Scientist: The target is the proteinase inhibitor I42, chagasin, from Spirosoma, possibly one domain of it.
Target sequence: MNLGLLLHIVLSCTNLMPPEDSVRRVRQGEVFTISLPSSIGTGYTWQLARPADSTHLTFMSKRYIAANDLDGGPGTDQFTFRAVKKGRVRLRFQYVRPWEKTLPKDTRYQTFSITIF
Starting nanobody, numbered sequentially along the chain: QVQLQESGGGLVQAGGSLRLSCAASGRISDSFIRAWFRQTPGKEREFVAAIWWEIGATLYADSVKGRLTISRGNAKNTVSLQMNVLKPDDTAVYYCAAFSLTAELYKPYWGQGTQVTVSS

Predicted structure:
Amino acid sequence: MNLGLLLHIVLSCTNLMPPEDSVRRVRQGEVFTISLPSSIGTGYTWQLARPADSTHLTFMSKRYIAANDLDGGPGTDQFTFRAVKKGRVRLRFQYVRPWEKTLPKDTRYQTFSITIF
Amino acid sequence: QVQLQESGGGLVQAGGSLRLSCAASGRISDSFIRAWFRQTPGKEREFVAAIWWEIGATLYADSVKGRLTISRGNAKNTVSLQMNVLKPDDTAVYYCAAFSLTAELYKPYWGQGTQVTVSS
């Protein structure tokens, strides 16, 4: 029995757990904001991976808020939505350069589970 | 709707300079990224430079750093590309582009292109 093989199997299993969604609970009719840390000077910015579920949410706006006056320094992408209909909906965000057609395999994603009550 | 119109292309000797301009009309705002791309026949469009309009941050392709400068133009809603120390390899069709930072999904707007030819 190869001891090195057993160690690889153990280490591989620790990385199989799925990532957990960030959770938000909002009232029907409420305007709410999702904020994601970004560094716009790298050319990367957050965007939705697909259109939001228009049955449950209305997309209102997106803006970039710089943390300070430094060009290309740290900041926040801020997305604003209105909760329209009770239920559960997922928002998946991807961190991309807007002009790149093909996403790298190591593209960053962030997912939010929104419960509208 | 956004419409983009490039100008300023032409023929120039190696080592020379050109200034490209791109005027935007329609529903364009400070929340757009303005950019330049270039394309030679048989190749995909290549990123050249971008400016985040609201904050003034810029990004350049490595091949053009120090020679090309993107900036806000003198006219309203105009972006410029100052092109210095031009090389024959800079010969291409240059496209102006705009990307909304406030849209739910990015939707690129493109100009029709302007030819830049650099002769030895």
Both the structures and the binding outcomes we discuss are computed from models of the target and binder together; none is measured.

The first step makes three substitutions in the binder: I55R in CDR2, and F99S and L101F in CDR3. How does it do?

Colleague: It is expected to be a weaker binder than the starting design, which stays as the incumbent. In that design, I55 sits against the target's I40 and Y64, F99 against P98 and W99, and L101 only grazes I40 and K62. The variant's pose is too uncertain to read new contacts from. One inference is that a charged arginine and a small, polar serine are poor replacements for greasy side chains here, but the three changes can't be separated.

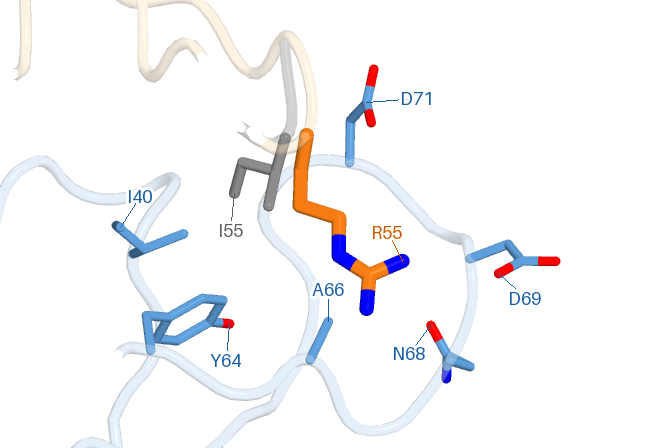
Close-up of I55R laid onto the earlier design's pose, with the old side chain gray, the new one orange and the target's residues, including I40 and Y64, blue. Dashes in these pictures mark polar contacts in a single prediction; some don't hold up in repeat predictions, and the text doesn't count them.

Scientist: Next, still from the starting design, A57I enlarges a small CDR2 residue and Y106I removes an aromatic ring and its hydroxyl from CDR3. What happens?

Colleague: The pair is predicted to be advantageous and becomes the incumbent. A57 has no lasting contact with the target, while I57 lightly touches I40 and G41. Y106 hydrogen-bonds to T45 and K62 and lies against T45, Q47 and P98; I106 keeps only Q47 and P98. So the gain comes despite lost hydrogen bonds, and the contacts don't explain it well. Perhaps the added greasy surface at position 57 helps.

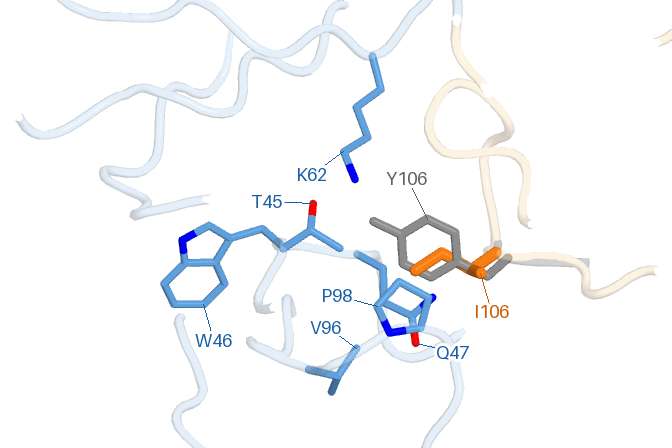
Close-up of Y106I, with the target's T45, Q47, K62 and P98 among the residues drawn.

Scientist: On that new incumbent, W52Y swaps one CDR2 aromatic for another, and T102G strips a CDR3 side chain to hydrogen. Better or worse?

Colleague: Neither, really: the step is predicted to be tolerated, with about the same binding, and the incumbent stays. W52 packs against I40 and G43. Y52 keeps I40, loses G43, and adds a side-chain hydrogen bond to the backbone of I40. Residue 102 brushes F59 and K62 either way. A plausible reading is that the tyrosine's new polar link offsets its smaller packing surface.

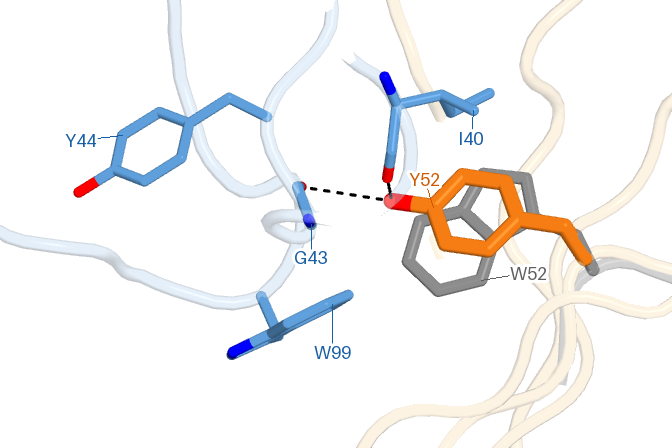
Close-up of W52Y, with the target's I40, G43 and W99 among the residues drawn.

Scientist: Now two CDR3 substitutions: T102S, which is conservative, and I106R, which puts a long positive charge where isoleucine was.

Colleague: That combination is expected to be a weaker binder, so it is dropped. I106 rests on Q47 and P98, and R106 holds no steady contact at all. S102 does settle against F59, and the neighbouring A103 gains a backbone-to-backbone hydrogen bond with L48, but E104 and L105 both lose their packing on L48. Arginine's charge probably suits the spot beside P98 badly.

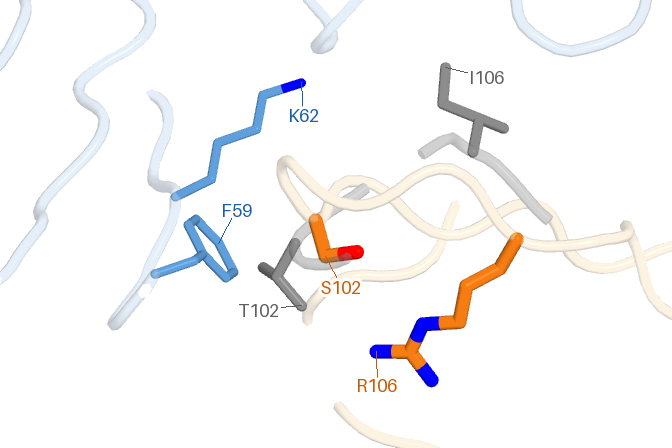
Close-up of I106R and T102S, with the old binder laid onto the new pose and the target's F59 and K62 drawn.

Scientist: Then three at once: I55T in CDR2, with E104Q and L105I in CDR3. One greasy residue turns polar, one charge is neutralised, and one greasy side chain changes shape.

Colleague: The trio is predicted to be advantageous, and it takes over as the incumbent. I55 gives up I40 and Y64, and T55 only skims D71. Q104 keeps the side-chain hydrogen bond to the backbone of A52 and the packing on L48 and F59, loses P51, and gains a backbone-to-backbone hydrogen bond with L48. I105 covers L48, R50 and P51 just as leucine does. Nearby, I106 trades its packing on Q47 for a backbone hydrogen bond to it. The firmer pairing around L48 may be what helps, though nothing here isolates it.

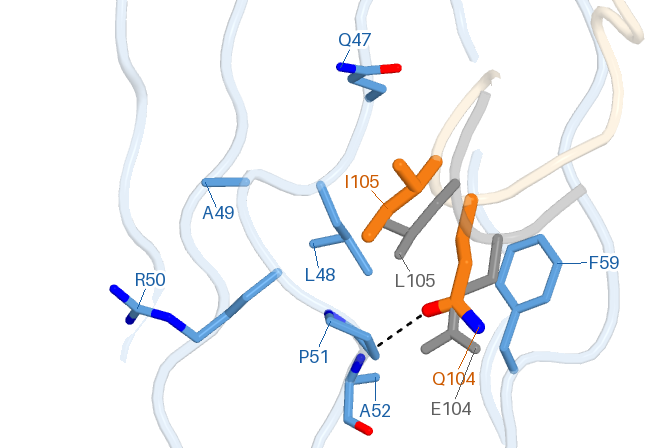
Close-up of E104Q and L105I, with the target's L48, R50, P51, A52 and F59 among the residues drawn.

Scientist: From there, W53L in CDR2 comes with T102G and I106V in CDR3. Valine is only one carbon shorter than isoleucine. Does that matter?

Colleague: The set is expected to be a weaker binder, and the incumbent holds. Residue 53 has no steady contact before or after. G102 shifts its light touches from F59 and K62 to W46, Q47 and K62. The visible loss is at 106: isoleucine's backbone hydrogen bond to Q47 and packing on P98 both vanish with valine. The smaller side chain may anchor that stretch less well.

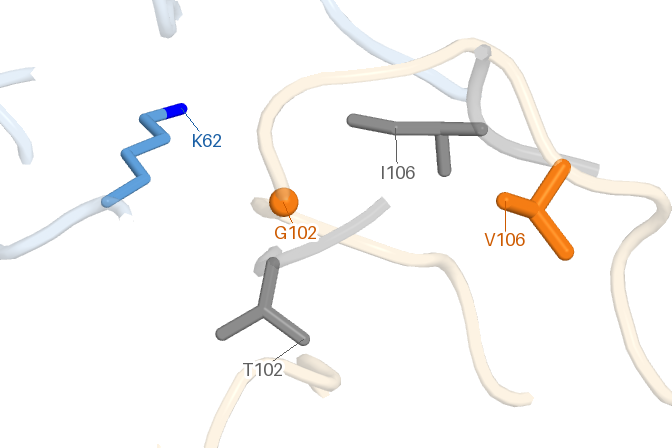
Close-up of I106V and T102G, with the old binder laid onto the new pose and the target's K62 drawn.

Scientist: I106V returns, this time with L101Y, a bulkier aromatic in CDR3.

Colleague: Again it is expected to be a weaker binder, and the incumbent is unchanged. Yet the contacts barely move: residue 101 keeps its backbone hydrogen bond to K62, and V106 keeps both the backbone hydrogen bond to Q47 and the packing on P98. The contacts therefore don't account for the drop.

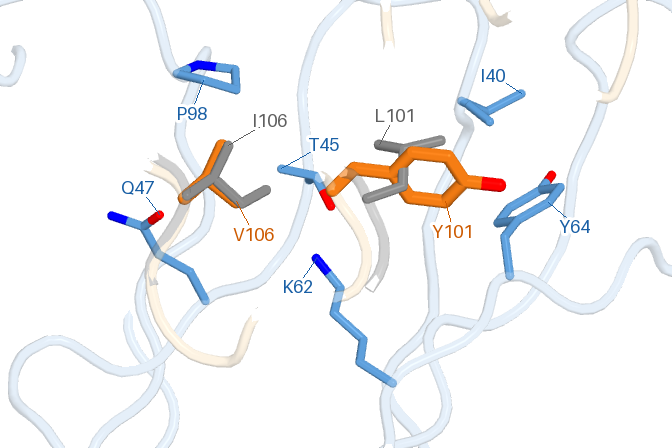
Close-up of I106V and L101Y, with the target's Q47, K62 and P98 among the residues drawn.

Scientist: What if L101Y is instead joined by I57L in CDR2 and A103L in CDR3, leaving I106 alone?

Colleague: This version is also predicted to be damaging, so it isn't carried forward. On paper it gains contact: L57 swaps D71 for I40 and G72, Y101 adds packing on K62 and Y64 to its backbone hydrogen bond, and I106 packs on Q47 again. L103 grazes F59 and K62 much as alanine does. More contact doesn't mean better predicted binding here, and the model gives no clear reason.

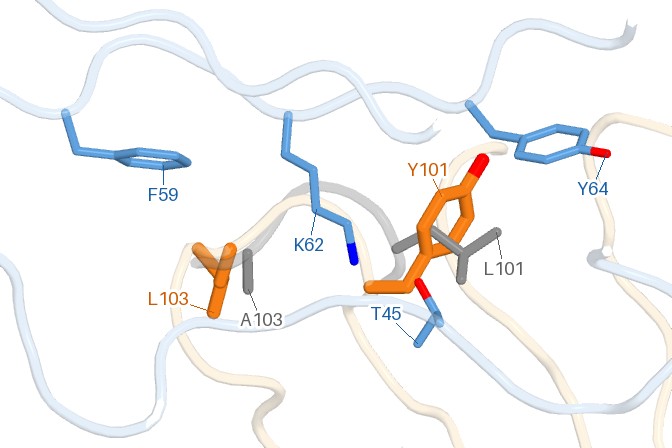
Close-up of L101Y and A103L, with the target's F59, K62 and Y64 among the residues drawn.

Scientist: Back to the incumbent for three CDR3 substitutions: T102G, Q104E, which restores the original charge, and I106P, which brings in a rigid ring.

Colleague: They are expected to make a weaker binder together, and the incumbent stays. E104 keeps its backbone pairing with L48 and its packing on L48 and F59, but loses the side-chain hydrogen bond to the backbone of A52. P106 packs on Q47 and P98 without the backbone hydrogen bond to Q47. G102 still only brushes F59 and K62. Losing two polar links is a likely cost.

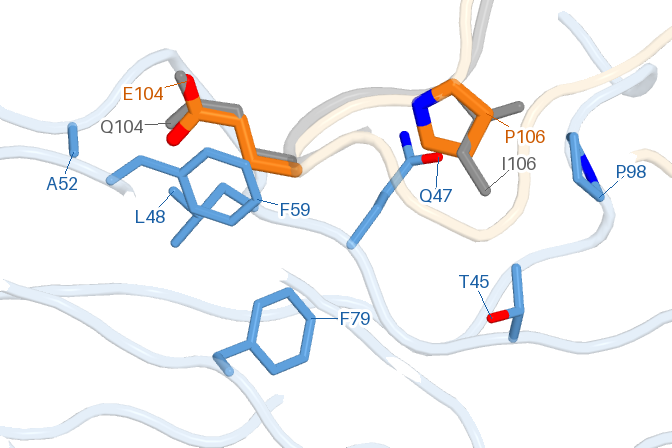
Close-up of Q104E and I106P, with the target's Q47, L48, A52 and P98 among the residues drawn.

Scientist: Next come two acids and a small polar residue: L59E in CDR2, with L101D and I106T in CDR3. Could an acid at 101 pair with K62?

Colleague: It does pair, yet the step is predicted to be severely damaging and is rejected. D101 forms a salt bridge with K62 and keeps the backbone hydrogen bond, and E59 packs on G41 and G43, where L59 made only light contact with G41, T42 and G43. But the whole pose shifts. T106 holds nothing steady, W52 leaves I40, and Q104 loses both its packing on L48 and its hydrogen bond to A52. One salt bridge apparently can't pay for all that.

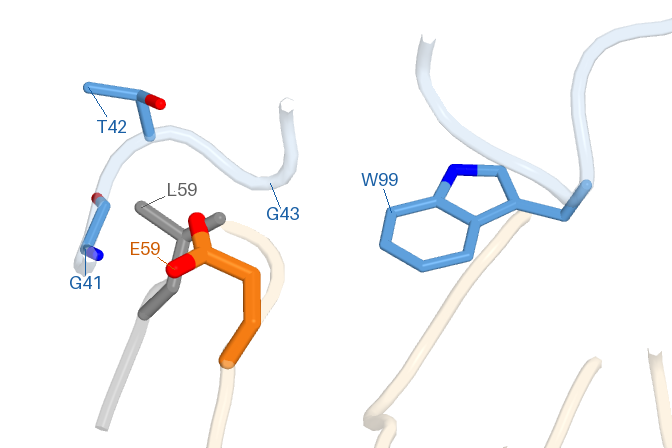
Close-up of L59E, with the target's G41, T42, G43 and W99 drawn.

Scientist: Then L59D in CDR2, with F99Y and I106F in CDR3, so an acid again at 59 but larger or more polar aromatics in the loop.

Colleague: Expect a weaker binder here too; the incumbent survives. D59 forms a salt bridge with the target's R97 and packs on W99. Y99 stays on P98 and W99, as phenylalanine does. F106 keeps the backbone hydrogen bond to Q47 and spreads over T45, Q47, V96 and P98. These added contacts don't explain the loss; a poor fit for the bulkier ring at 106 is only a possibility.

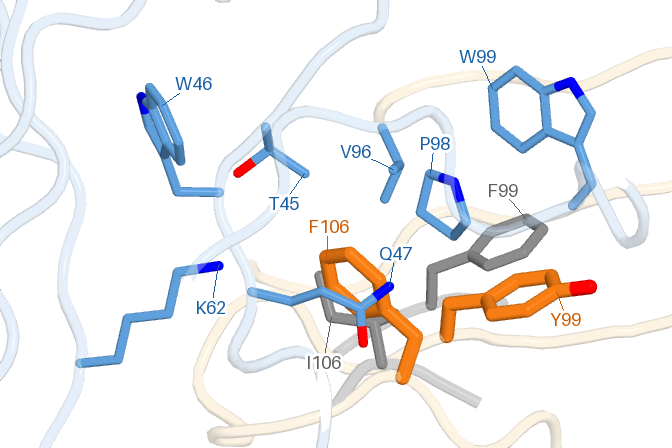
Close-up of I106F and F99Y, with the target's T45, Q47, V96, P98 and W99 among the residues drawn.

Scientist: Four together now: I57Q and L59H in CDR2, Q104Y and I106T in CDR3. Three greasy positions become polar, and Q104 becomes aromatic.

Colleague: The quartet is predicted to be damaging, and nothing is carried forward. H59 gains hydrogen bonds to the backbones of G41 and T42, plus packing that reaches W99. Q57 moves from D71 to I40, and T106 keeps isoleucine's contacts with Q47 and P98. The losses centre on 104: tyrosine packs on L48 and P51 but drops the backbone pairing with L48, the hydrogen bond to A52 and the contact with F59. I105 also leaves R50. Tyrosine's bulk may disturb that pairing.

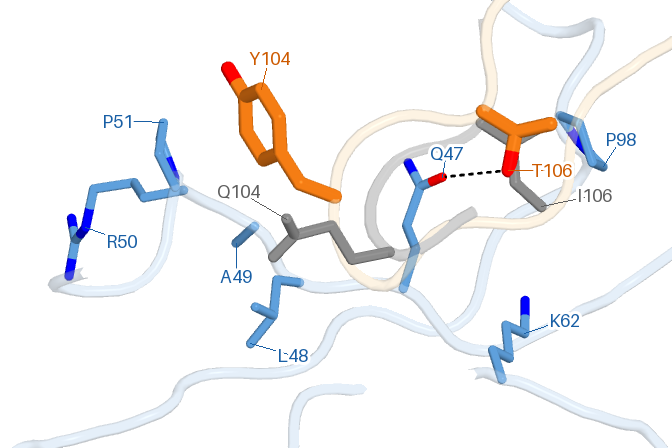
Close-up of Q104Y and I106T, with the target's Q47, L48, P51 and P98 among the residues drawn.

Scientist: Another four: I33L in CDR1, W52H in CDR2, and T102G and A103L in CDR3. The tryptophan becomes a much smaller, more polar ring.

Colleague: This one is expected to be a stronger binder and becomes the incumbent. H52 keeps I40 and exchanges G43 for Y64. L33 now lightly touches P98 and W99, where I33 had no steady contact. G102 and L103 still only graze F59 and K62, with G102 also reaching S61. Histidine's smaller ring may suit the space between I40 and Y64, but the four changes can't be credited separately.

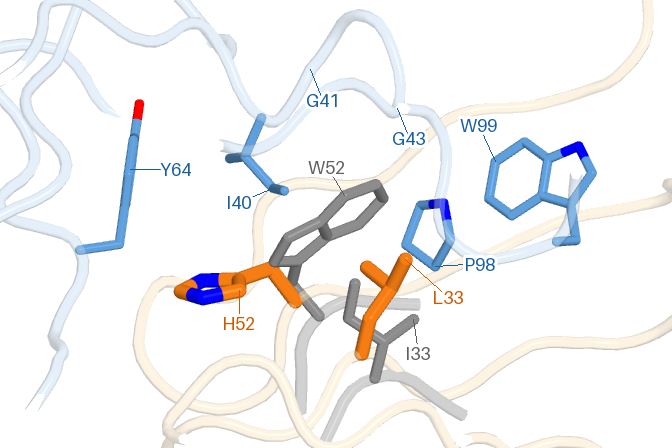
Close-up of W52H and I33L, with the target's I40, G43, Y64, P98 and W99 among the residues drawn.

Scientist: Now S29T in CDR1 and S100D in CDR3, a small addition and a new negative charge.

Colleague: The pair is predicted to be advantageous, and it replaces the incumbent. Neither residue has a steady contact with the target, before or after, so the interface offers no explanation. An indirect effect, such as loop stability or longer-range charge, is possible but not shown.

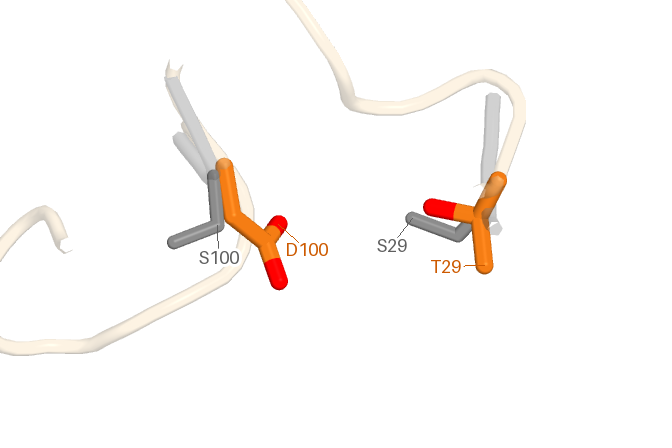
Close-up of S100D and S29T, with no target residue close enough to be drawn.

Scientist: From that incumbent, E54D and L59I in CDR2 go with I105G and I106V in CDR3. Each shortens or reshapes a side chain, and I105G removes one.

Colleague: It is expected to be a far weaker binder, so the incumbent stays. I105 covers L48, R50 and P51; G105 merely brushes Q47. V106 loses the contacts with Q47 and P98, Q104 loses its backbone pairing with L48, and D54 no longer touches R63 and Y64. I59 trades T42 for G41 and G43. Removing the greasy side chain at 105 is a likely contributor, though the step doesn't isolate it.

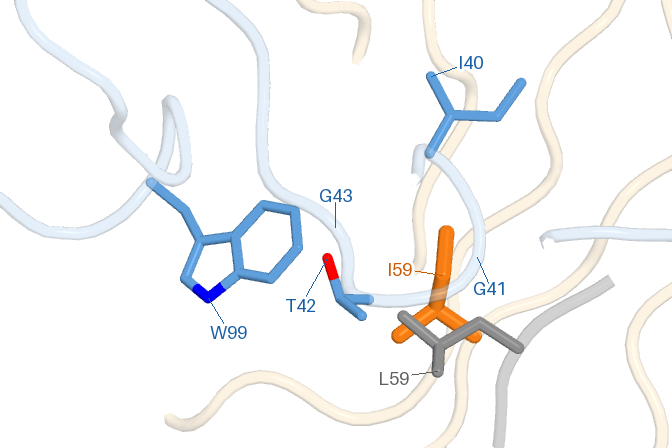
Close-up of L59I, with the target's G41, T42, G43 and W99 among the residues drawn.

Scientist: Next, E54K reverses a charge in CDR2, L59D adds one there, and L101M puts a flexible side chain in CDR3.

Colleague: This is also predicted to be severely damaging, and it is discarded. E54 lightly touches R63 and Y64, while K54 touches nothing steadily. D59 still packs on T42 and adds G41. M101 keeps the backbone hydrogen bond to K62 but leaves I40 for T45 and P98, and H52 loses Y64. A lysine near the positive R63 is plausibly unfavourable, but it is one change of three.

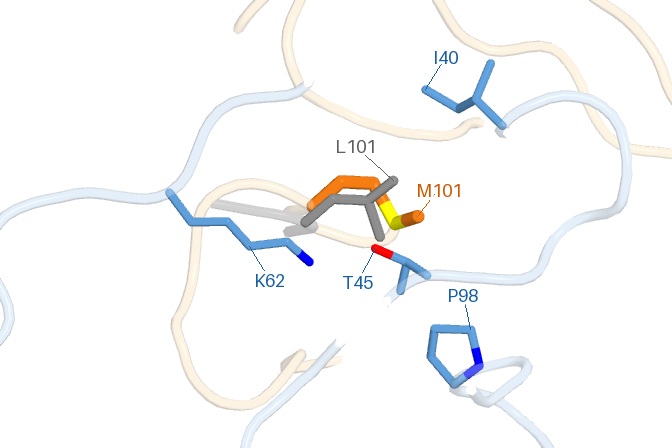
Close-up of L101M, with the target's I40, T45, K62 and P98 drawn.

Scientist: Then G102D and I105Q, both in CDR3. An acid near K62 and R63 sounds promising on charge alone.

Colleague: Even so, a weaker binder is expected, and the incumbent remains. D102 only grazes F59, K62 and R63. Q105 gains a side-chain hydrogen bond to the backbone of A49 and keeps R50 and P51, but gives up L48. A polar side chain probably repays the lost greasy contact poorly.

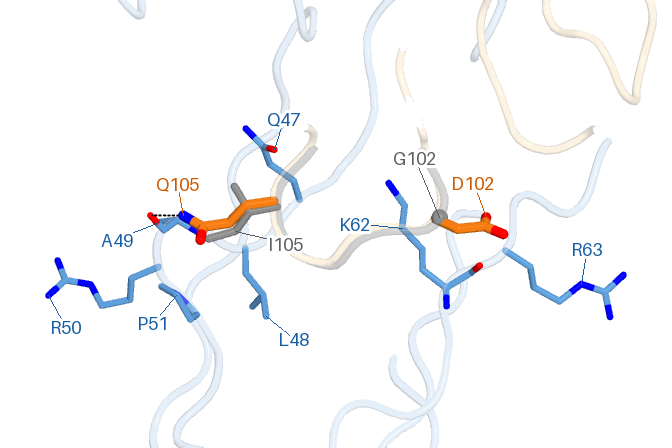
Close-up of I105Q and G102D, with the target's L48, A49, R50, P51, K62 and R63 among the residues drawn.

Scientist: And I105Q with F99I instead, trading the CDR3 aromatic for a branched aliphatic?

Colleague: That is predicted to be damaging as well, so the incumbent stands. Q105 makes the same trade, A49 for L48. I99 still packs on P98 but loses W99, perhaps because it lacks phenylalanine's broad aromatic face. The two effects remain entangled.

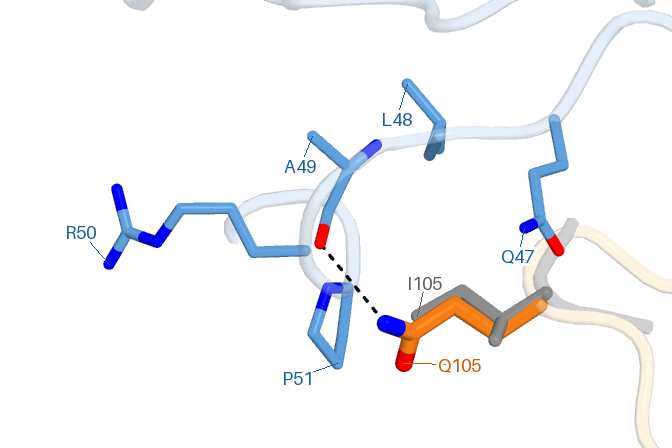
Close-up of I105Q, with the target's L48, A49, R50 and P51 among the residues drawn.

Scientist: So which design finishes best?

Colleague: The one that gained S29T and S100D. It is expected to be a much stronger binder than the starting design, and its interface is modelled with confidence.
Final design: QVQLQESGGGLVQAGGSLRLSCAASGRITDSFLRAWFRQTPGKEREFVAAIHWETGITLYADSVKGRLTISRGNAKNTVSLQMNVLKPDDTAVYYCAAFDLGLQIIKPYWGQGTQVTVSS

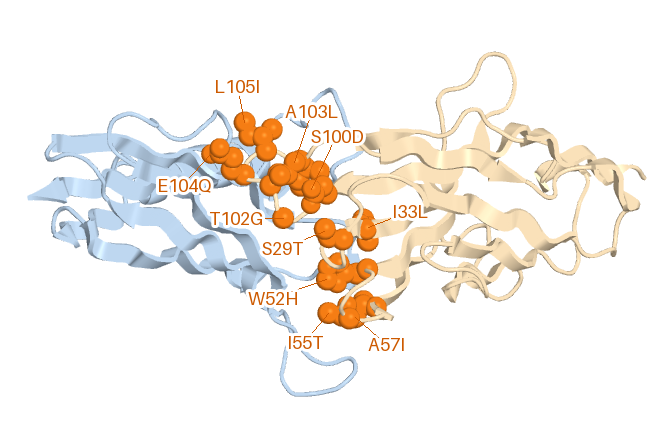
The whole final complex, with the target pale blue, the binder pale orange and the side chains that differ from the start shown as orange spheres.

Scientist: What, then, does this target want from a binder?

Colleague: The predictions favor a CDR3 that pairs with the L48 strand and covers its greasy neighbours. Position 104 does best as glutamine, bonded to L48 and A52; the steps with glutamate or tyrosine there fall back. Position 105 wants a greasy side chain over L48, R50 and P51: isoleucine serves, while glycine and glutamine appear only in losing steps. At 106, isoleucine beside Q47 and P98 outlasts every replacement tried, though always in combination with other changes. F99 suits P98 and W99, and L101, near I40 and K62, is also best left alone.

In CDR2, histidine at 52 reaches I40 and Y64, threonine is favored over isoleucine or arginine at 55, and isoleucine at 57 and leucine at 59 remain the safest choices. Avoid charge at 59 and 106, and don't assume that an extra salt bridge or more contact will help: several losing steps have both. Since nearly every step mixes substitutions, these are leanings, not isolated effects, and the benefit of S29T with S100D remains unexplained.